Supplementary note: stepwise sequence changes in an antibody Fv directed at a bacterial antibiotic biosynthesis monooxygenase

The target was an antibiotic biosynthesis monooxygenase from Bacteria, and the sequence used may be one domain of it.

Target sequence: MTESSPSSHRVYRLDKFIVPIGVREEFLAKVKSAHQLLRNQPGFIQDFLLEQPLPDETVQIATLVEWQDQQSIDNARNAVMAAHKSSGFNAQAFTERLGIKVEMGSYQPIAM

Starting antibody Fv, heavy chain then light chain, each numbered sequentially: VH: QVQLQQSGAELVRPGTSVKISCKASGYDFTRSDMGWVKQRPGHGLEWIGDIYPGKGEINYNEKFKGKATLTADTSSSTAYMQLSSLTSEDSAVYFCATEINLEAYWGQGTTLTVSS VL: DIQMTQSSSSFSVSLGDRTTITCKASEDVYGDLAWFQQKPGNAPRLLISGASALATGVPSRFSGSGSGKDYTLSITSLQTEDVATYYCQQLFGLTATFGGGTKLEIK

The predicted pose of the binder on its target:
């Protein structure tokens, strides 16, 4: 038996990427494997991988993840850092090599 | 306790189909991929595919497209794999497996024998 | 699909020796690489995830390393219970292919 967290405590992580078309598939492969890790974390609720075309042979890709509360996203961040340490994956080097611009953010719900 | 309980051994004739089940318990079935693996005697492990029950997202090994069909029933926390147009090459042990919090959990295996 | 090659299908080692098992991917898998141990009649057991992270309950004589396309499982001070077949598995993107396996035997 568990009680669900009130929706007003939810935290949303929205990251946006400007991705050259030529590296879209390589980028998405890493994003999708990263999301498999996130889906296993306590407090994960759901995820969305979203895309829109942009000029100059680029696309914007957005990743949106809903978390139960702030503790859940903090724990997930630690899990991601541990996974990167073990795999030797350097996210900054990866995005820089592929020419990807990154904007990260955490959001709380606005009461309607 | 995470457990994956597979359906029992199958003895079938060539050209038929079979459906193997994997009932999950002890975790949220909708938040973890369920993978399927084939192992023939004297052969290695072959990844068949996986399904994410939360969204019904399925990925197949190209070798098994058209042979295997993965489904999931979230109301019963059960994953299924159907194998079609069976031949002797399909005789193997089949496992379901999942990973939760960096721990791997495997079903007990289902032995399929395709006998002419 | 990304293909995984384990160049040795089997080899014999002495108890107490250090041994290594290699695995090569057809494409960069960015450290999304696991190692499994399987003994006859059993399901595989996870040893290493994410190239180098030791799974719970696995002895510290096991270690994993590698990057890019090339990965290694090391066993120091080989014990009798380590006689098994070892598989690598890549988990990059949407596929999860295994290597062909490497069987360790005692001399």
């Amino acid at each position: 038996m568990t009680e669900s967290s009130p929706s007003s405590h939810r935290v949303y992580r929205l990251d946006k990427f400007i991705v050259p078309i030529g590296v879209r598939e390589e980028f998405l492969a890493k994003v999708k494997s990263a999301h498999q890790l996130l889906r296993n974390q306590p407090g994960f609720i759901q995820d969305f991988l979203l895309e829109q075309p942009l000029p100059d042979e680029t696309v914007q890709i957005a990743t949106l993840v809903e978390w139960q509360d702030q503790q859940s996203i903090d724990n997930a961040r630690n899990a991601v850092m541990a996974a990167h340490k073990s795999s030797g994956f350097n996210a900054q080097a990866f995005t820089e090599r592929l020419g990807i611009k990154v904007e990260m953010g955490s959001y709380q719900p606005i009461a309607m | 306790q995470v457990q994956l309980q597979q359906s029992g051994a199958e003895l079938v004739r060539p050209g038929t189909s079979v459906k193997i089940s994997c009932k999950a318990s002890g975790y949220d079935f909708t938040r973890s991929d369920m993978g399927w693996v084939k192992q023939r005697p004297g052969h290695g492990l072959e990844w068949i595919g996986d399904i994410y029950p939360g969204k019904g997202e399925i990925n197949y090994n190209e070798k098994f497209k058209g042979k295997a069909t993965l489904t999931a029933d979230t109301s019963s926390s059960t994953a299924y794999m159907q194998l079609s147009s069976l031949t002797s090459e399909d005789s193997a042990v089949y496992f379901c497996a999942t990973e939760i919090n960096l721990e791997a959990y495997w079903g007990q295996g289902t032995t399929l024998t395709v006998s002419s | 699909d990304i293909q995984m090659t384990q160049s040795s299908s089997s080899f014999s080692v002495s108890l107490g020796d250090r041994t290594t098992i290699t695995c090569k991917a057809s494409e960069d898998v960015y450290g999304d690489l696991a190692w499994f141990q399987q003994k006859p009649g059993n399901a595989p057991r996870l040893l290493i995830s994410g190239a180098s992270a030791l799974a719970t309950g696995v002895p510290s004589r096991f270690s994993g390393s590698g990057s890019g396309k090339d990965y290694t499982l090391s066993i120091t001070s080989l014990q009798t219970e380590d006689v098994a077949t070892y598989y690598c598995q890549q988990l990059f993107g949407l596929t999860a292919t295994f290597g062909g396996g490497t069987k360790l035997e005692i001399k």

Every structure and every binding effect described here was computed, and none was measured.

Step 1 placed tryptophan in place of Tyr52 in the heavy chain, a swap expected to reduce affinity sharply. Tyr52 lies in CDR-H2, where its ring rested against target Arg39. With tryptophan the model gave no dependable placement of the antibody, so no replacement contact could be read. Both residues are aromatic, so loss of an aromatic ring cannot be the cause; the greater bulk of tryptophan may have been poorly tolerated. The starting sequence remained the parent sequence.

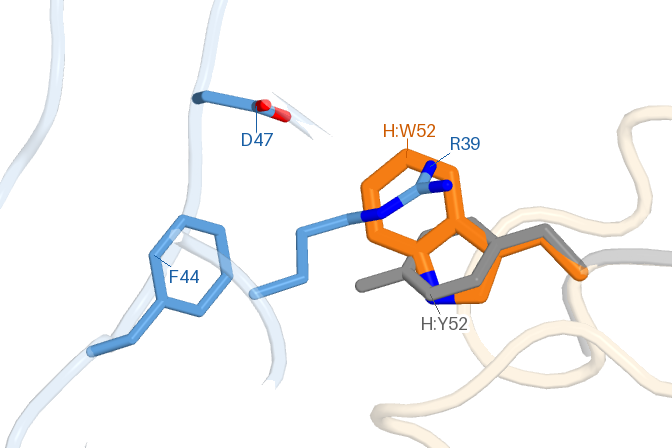
Tryptophan in place of heavy-chain Tyr52, with the old side chain in gray, the new one in orange and target residues Arg39, Phe44 and Asp47 in blue. These views use one predicted model apiece and draw its polar contacts as dashes; the text follows the consensus of the predictions, so the two can differ.

Step 2 introduced aspartate in place of Glu57, also in heavy-chain CDR-H2. Predicted binding was far weaker than for the parent sequence, which was kept. Glu57 had formed a salt bridge with target Arg39, and the variant had no reliable modelled pose in which to look for the same pairing. Aspartate carries the same negative charge on a shorter side chain, so insufficient reach is a plausible reason for the loss.

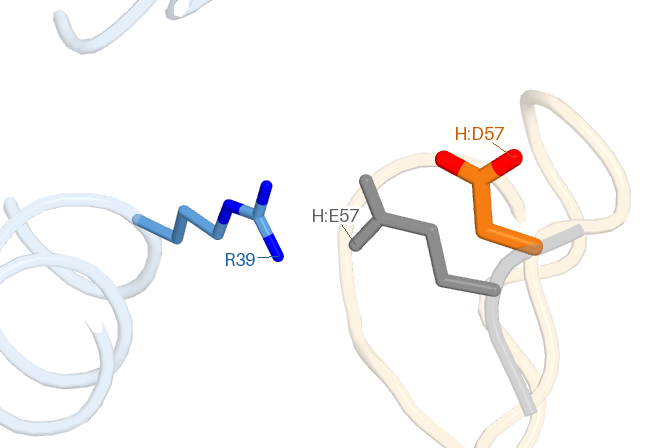
Aspartate in place of heavy-chain Glu57, laid onto the earlier design's pose, with target Arg39.

Step 3 combined four swaps: isoleucine in place of Asp33 and proline in place of Lys55 in the heavy chain, and arginine in place of Gly31 and asparagine in place of Asp32 in the light chain. Together they were expected to lower affinity by a wide margin, and none was carried forward. In the parent sequence, heavy-chain Asp33 (CDR-H1) hydrogen-bonded to target Gln36. Heavy-chain Lys55 (CDR-H2) formed a salt bridge with target Asp47 and a hydrogen bond to its backbone, despite lying near the like charge of target Arg39. In CDR-L1, light-chain Asp32 formed a salt bridge with target Lys30 and a hydrogen bond to target Ser33, while Gly31 made only slight contact with target Ser87. The variant again lacked a trustworthy pose. Three of the swaps removed a charged side chain that had been in use, which may have contributed, but the step cannot divide the blame among the four.

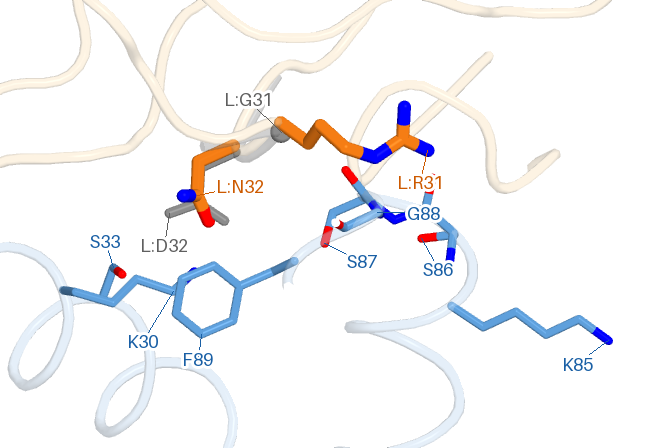
Asparagine in place of light-chain Asp32 and arginine in place of light-chain Gly31, laid onto the earlier design's pose, with target residues Lys30, Ser33, Lys85, Ser86, Ser87, Gly88 and Phe89.

Step 4 returned to heavy-chain Glu57, this time with alanine in its place, and a severe loss of affinity was predicted. The parent sequence stood. Alanine has no charge to offer target Arg39, so the salt bridge could not form, and the model did not settle on a convincing complex. Taken with the aspartate swap, the result suggests that this position needs both the negative charge and the length of glutamate.

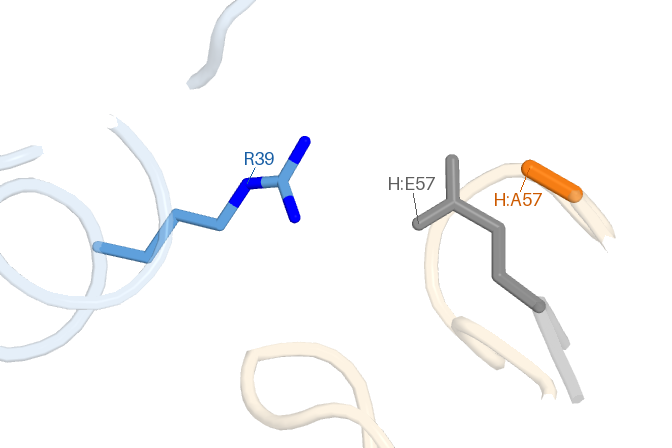
Alanine in place of heavy-chain Glu57, with target Arg39.

Step 5 put serine in place of Asn101 in heavy-chain CDR-H3. Predicted binding was essentially unchanged, and the parent sequence was retained. Asn101 had made only marginal contact with target Asn40 and Gln41; serine, smaller but still polar, kept a marginal contact with Asn40 alone. With so little contact at stake, a neutral result is unsurprising.

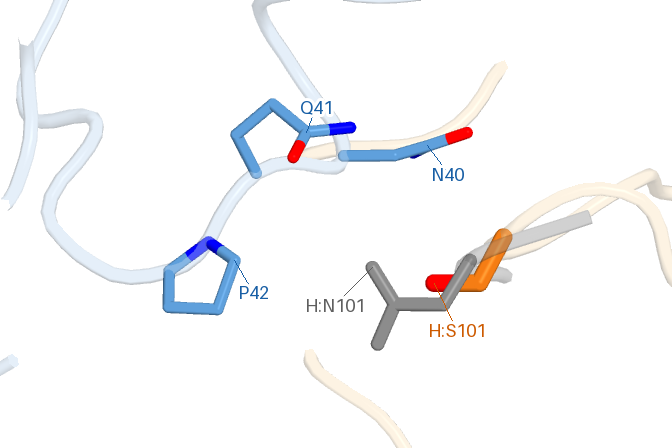
Serine in place of heavy-chain Asn101, with target residues Asn40, Gln41 and Pro42.

Step 6 moved to light-chain CDR-L3, with alanine in place of Leu94. This swap was expected to reduce affinity, and it was not adopted. Leu94 had packed against target Lys32, whereas alanine made no lasting contact with the target. Light-chain Tyr30 also lost its packing on target Phe89 and Phe94, and the backbone hydrogen bond from light-chain Gly50 to target Ser86 disappeared. Some contacts appeared elsewhere, including heavy-chain Arg31 against target Phe44, but they did not make up the difference. The likeliest reason is that alanine is too small to replace the leucine's nonpolar contact.

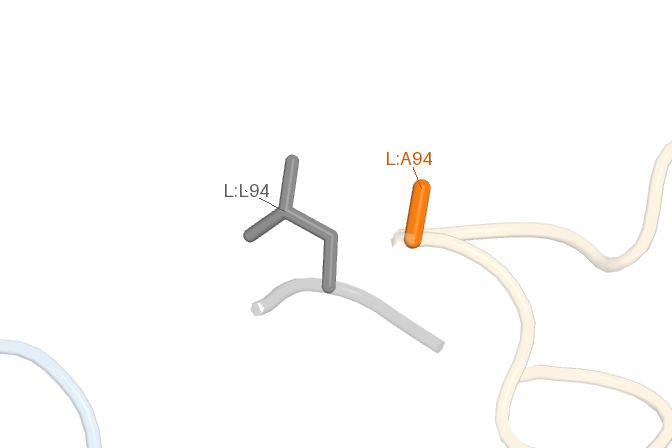
Alanine in place of light-chain Leu94, with the old binder laid onto the new pose and no target residue close enough to be drawn.

Step 7 placed asparagine in place of Leu91, also in light-chain CDR-L3. Predicted binding was stronger, and the swap was carried into a new parent sequence. Leu91 had made only a glancing contact with target Ser33; asparagine hydrogen-bonded to target Gln36. A polar side chain probably suits this polar neighborhood better than leucine does. Heavy-chain Arg31 also gained packing on target Phe44, so the new hydrogen bond may not account for the whole effect.

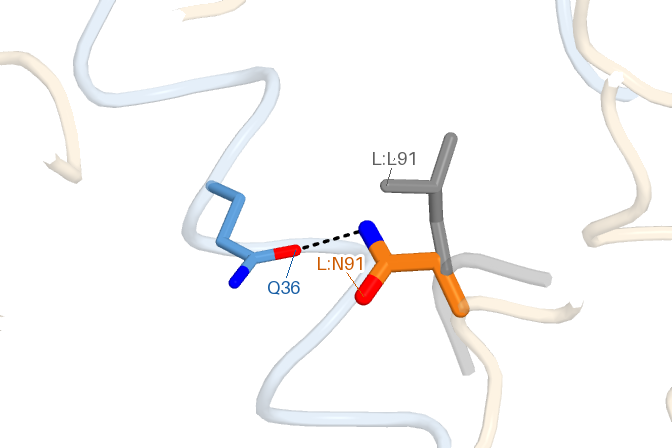
Asparagine in place of light-chain Leu91, with target Gln36.

Step 8 revisited light-chain position 94 with phenylalanine in place of Leu94. The swap was expected to enhance affinity, and it joined asparagine at light-chain position 91 in the parent sequence. Leucine had packed on target Lys32 only, while phenylalanine covered target Leu28 and Ala29 as well as Lys32. The neighboring light-chain Gly93 gained a backbone hydrogen bond to target Ser33. The order seen here, alanine below leucine below phenylalanine, fits a site that rewards a larger nonpolar side chain.

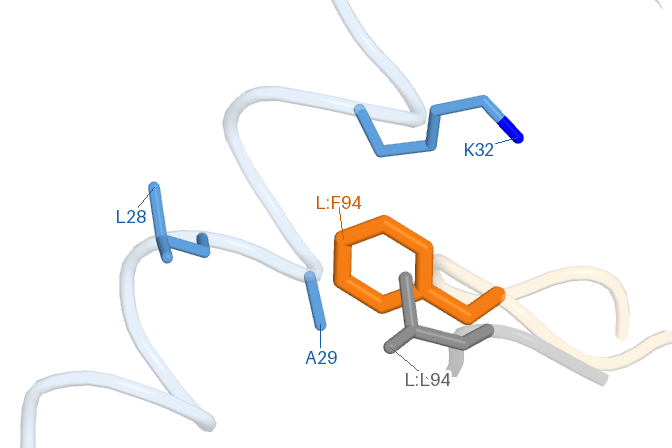
Phenylalanine in place of light-chain Leu94, with target residues Leu28, Ala29 and Lys32.

Step 9 tried tyrosine in place of heavy-chain Asn101, and no meaningful change in affinity was predicted, so asparagine stayed. In the updated parent sequence, Asn101 formed a backbone hydrogen bond to target Asn40 and a side-chain hydrogen bond to target Gln41. Tyrosine preserved the first and packed on Gln41 in place of the second. One kind of contact seems to have been exchanged for another of similar worth.

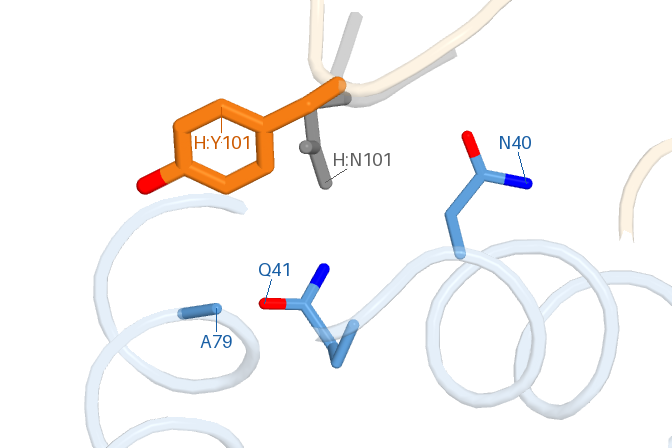
Tyrosine in place of heavy-chain Asn101, with target residues Asn40, Gln41 and Ala79.

Step 10 made four swaps at once: tyrosine in place of Asp33 and histidine in place of Lys55 in the heavy chain, with serine in place of Ala53 and leucine in place of Phe94 in the light chain. Predicted binding was much weaker, and the parent sequence was left alone. By this stage heavy-chain Asp33 formed a salt bridge with target Lys32 as well as its hydrogen bond to Gln36, and heavy-chain Lys55 still paired with target Asp47. Light-chain Ala53, in CDR-L2, supplied a backbone hydrogen bond to target Ser86. No dependable complex was modelled for the variant. Leucine at light-chain position 94 had already been seen to cost less than this, so the other three swaps, alone or together, probably account for much of the fall.

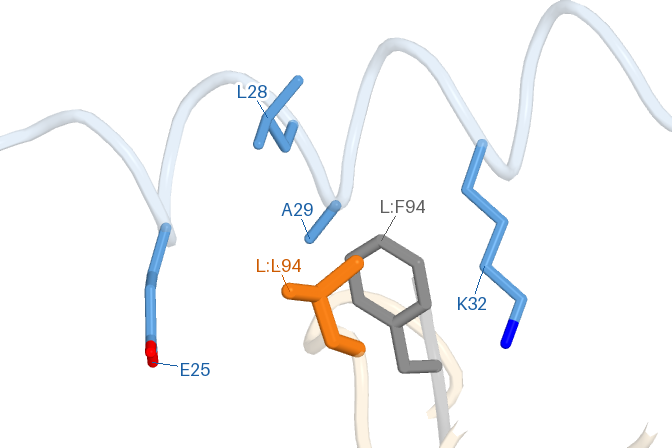
Leucine in place of light-chain Phe94, with target residues Glu25, Leu28, Ala29 and Lys32.

Step 11 reversed the charge at heavy-chain position 31, in CDR-H1, with aspartate in place of Arg31. This was expected to reduce affinity, and arginine was kept. The arginine side chain had hydrogen-bonded to the backbone of target Phe44 and packed on that residue. Aspartate lost both contacts and left only a backbone hydrogen bond to target Asn40. Its shorter side chain probably could not cover Phe44.

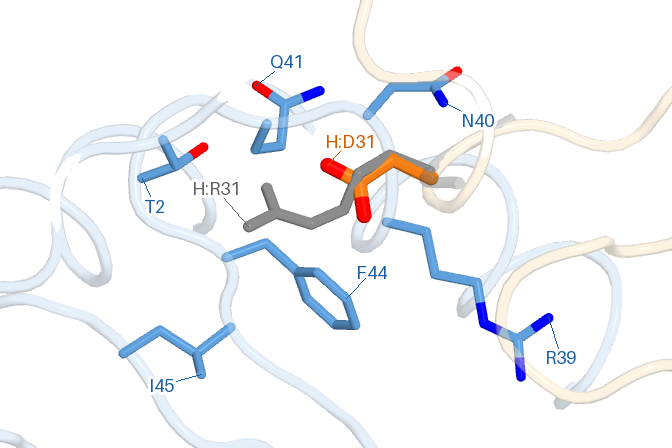
Aspartate in place of heavy-chain Arg31, with target residues Thr2, Arg39, Asn40, Gln41, Phe44 and Ile45.

Step 12 put tryptophan in place of Asp28, at the edge of the interface in heavy-chain CDR-H1. Weaker binding was predicted, and the parent sequence was unchanged. Neither the aspartate nor the tryptophan held a lasting contact with the target, so the contacts offer no explanation for the loss.

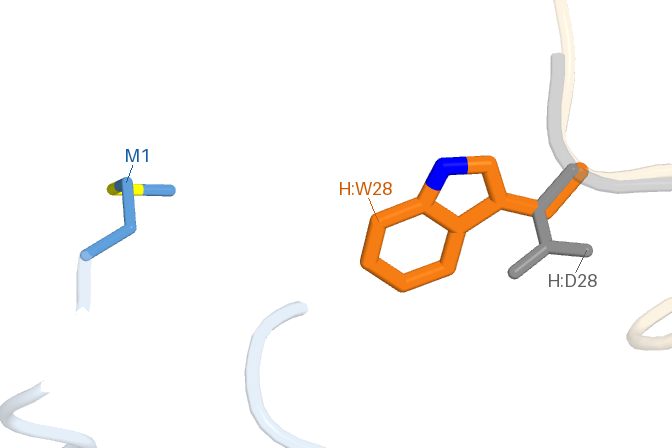
Tryptophan in place of heavy-chain Asp28, with target Met1.

Step 13 tested leucine in place of Gly93 in light-chain CDR-L3. The swap was expected to cut affinity heavily, and glycine was retained. Gly93 had shared a backbone-to-backbone hydrogen bond with target Ala29 and made another backbone hydrogen bond to target Ser33. Leucine packed on target Glu25 instead, and both of those bonds were gone. So were the backbone bonds from light-chain Gly50 to target Ser86 and Ser87, and the bond from light-chain Asp32 to target Ser33. The added side chain probably prevented the close backbone approach that glycine allowed.

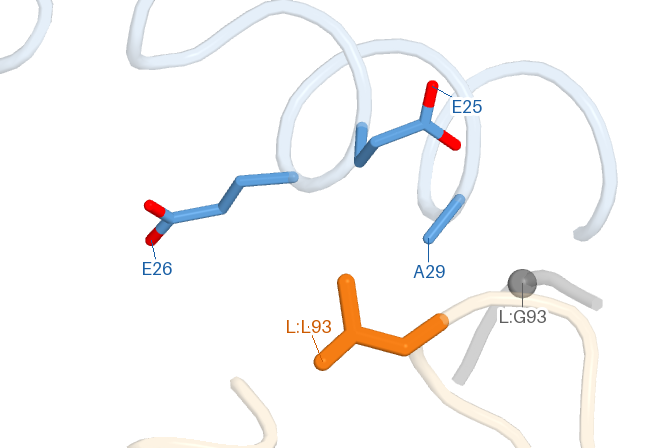
Leucine in place of light-chain Gly93, with the old binder laid onto the new pose and target residues Glu25, Glu26 and Ala29.

Step 14 placed asparagine in place of Gly31 in light-chain CDR-L1. Predicted affinity was about level with that of the parent sequence, which was kept. The asparagine side chain gained a hydrogen bond to the backbone of target Ser87, and heavy-chain Asp50 formed a salt bridge with target Lys32. Against this, light-chain Gly50 lost its backbone bonds to target Ser86 and Ser87, and light-chain Ser52 lost its hydrogen bond to Ser86. The gains and losses appear to have roughly cancelled.

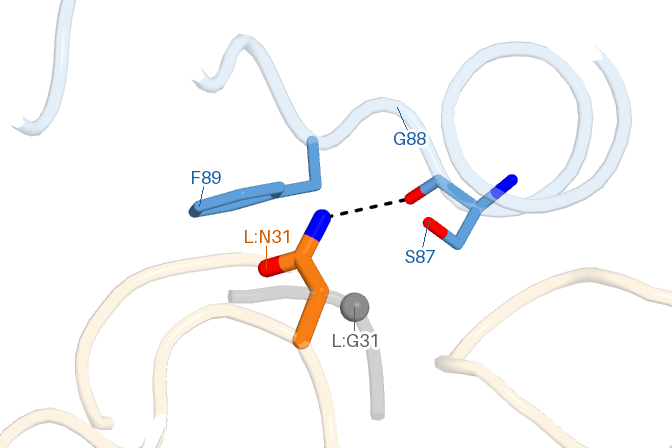
Asparagine in place of light-chain Gly31, with target residues Ser87, Gly88 and Phe89.

Step 15 brought together lysine in place of heavy-chain Arg31 and three light-chain swaps: glutamate in place of Asp32, lysine in place of Ala53 and glycine in place of Ala55. Predicted binding was stronger, and all four were adopted. Heavy-chain Lys31 still packed on target Phe44 and made a backbone hydrogen bond to target Asn40, though the arginine's side-chain hydrogen bond was lost. Light-chain Glu32 kept the salt bridge with target Lys30 but not the hydrogen bond to Ser33. Light-chain Lys53 kept the backbone bond to target Ser86, and position 55 had no lasting contact before or after. The listed contacts do not explain the gain, and it cannot be assigned to any one swap.

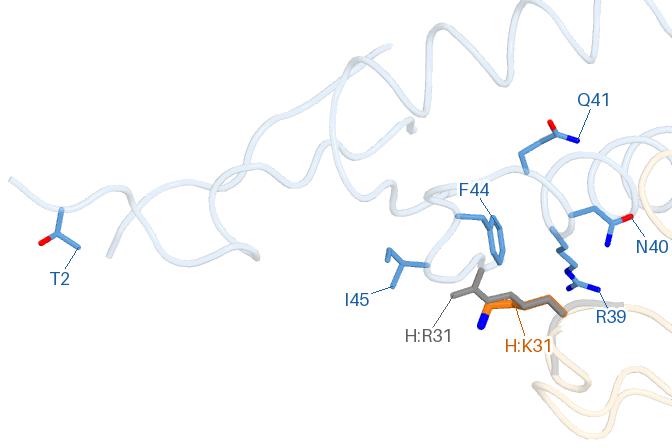
Lysine in place of heavy-chain Arg31, with target residues Thr2, Arg39, Asn40, Gln41, Phe44 and Ile45.

The sequence from step 15 was the best overall, with predicted binding far stronger than that of the starting antibody. It carried lysine at heavy-chain position 31 and, in the light chain, glutamate at 32, lysine at 53, glycine at 55, asparagine at 91 and phenylalanine at 94.

Final sequence, heavy chain then light chain: VH: QVQLQQSGAELVRPGTSVKISCKASGYDFTKSDMGWVKQRPGHGLEWIGDIYPGKGEINYNEKFKGKATLTADTSSSTAYMQLSSLTSEDSAVYFCATEINLEAYWGQGTTLTVSS VL: DIQMTQSSSSFSVSLGDRTTITCKASEDVYGELAWFQQKPGNAPRLLISGASKLGTGVPSRFSGSGSGKDYTLSITSLQTEDVATYYCQQNFGFTATFGGGTKLEIK

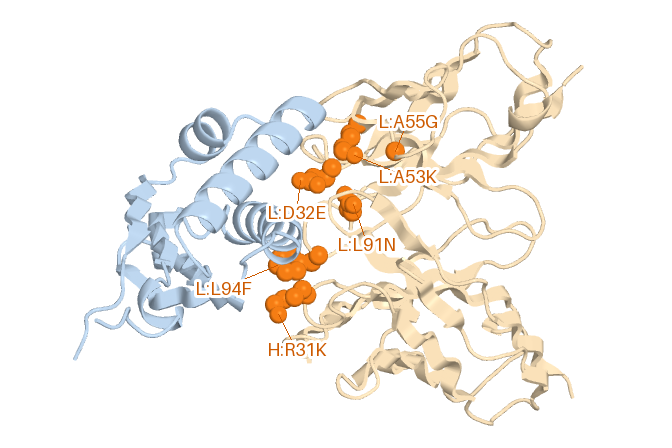
The whole final complex, with the target in pale blue, the binder in pale orange and the side chains that differ from the start as orange spheres.

For this target, the predictions favored a heavy chain that answers a charged surface with matched side chains. Glutamate at position 57 suited target Arg39, and neither a shorter acid nor alanine replaced it. Tyrosine at 52 was preferred to tryptophan beside the same arginine. Asp33 and Lys55 paired with target Lys32 and Asp47, and are best kept, although they were replaced only within groups of swaps. Position 31 favored a long, positively charged side chain that can lie on target Phe44, and aspartate is best avoided there. Position 101 tolerated asparagine, serine or tyrosine, while tryptophan at 28 was unfavorable for reasons that remain unclear.

In the light chain, the predictions favored a large nonpolar side chain at 94, phenylalanine above all, over target Leu28, Ala29 and Lys32. Asparagine was preferred to leucine at 91, although in the final model its listed contact was a backbone bond to target Ser33 rather than the side-chain bond to Gln36. Glycine at 93 is best left without a side chain, so that the backbone can meet target Ala29. An acid at 32 matched target Lys30; asparagine there was tried only within an unfavorable group. Position 31 accepted glycine or asparagine equally well. Lysine at 53 and glycine at 55 belonged to a favorable group, but their separate value is unknown.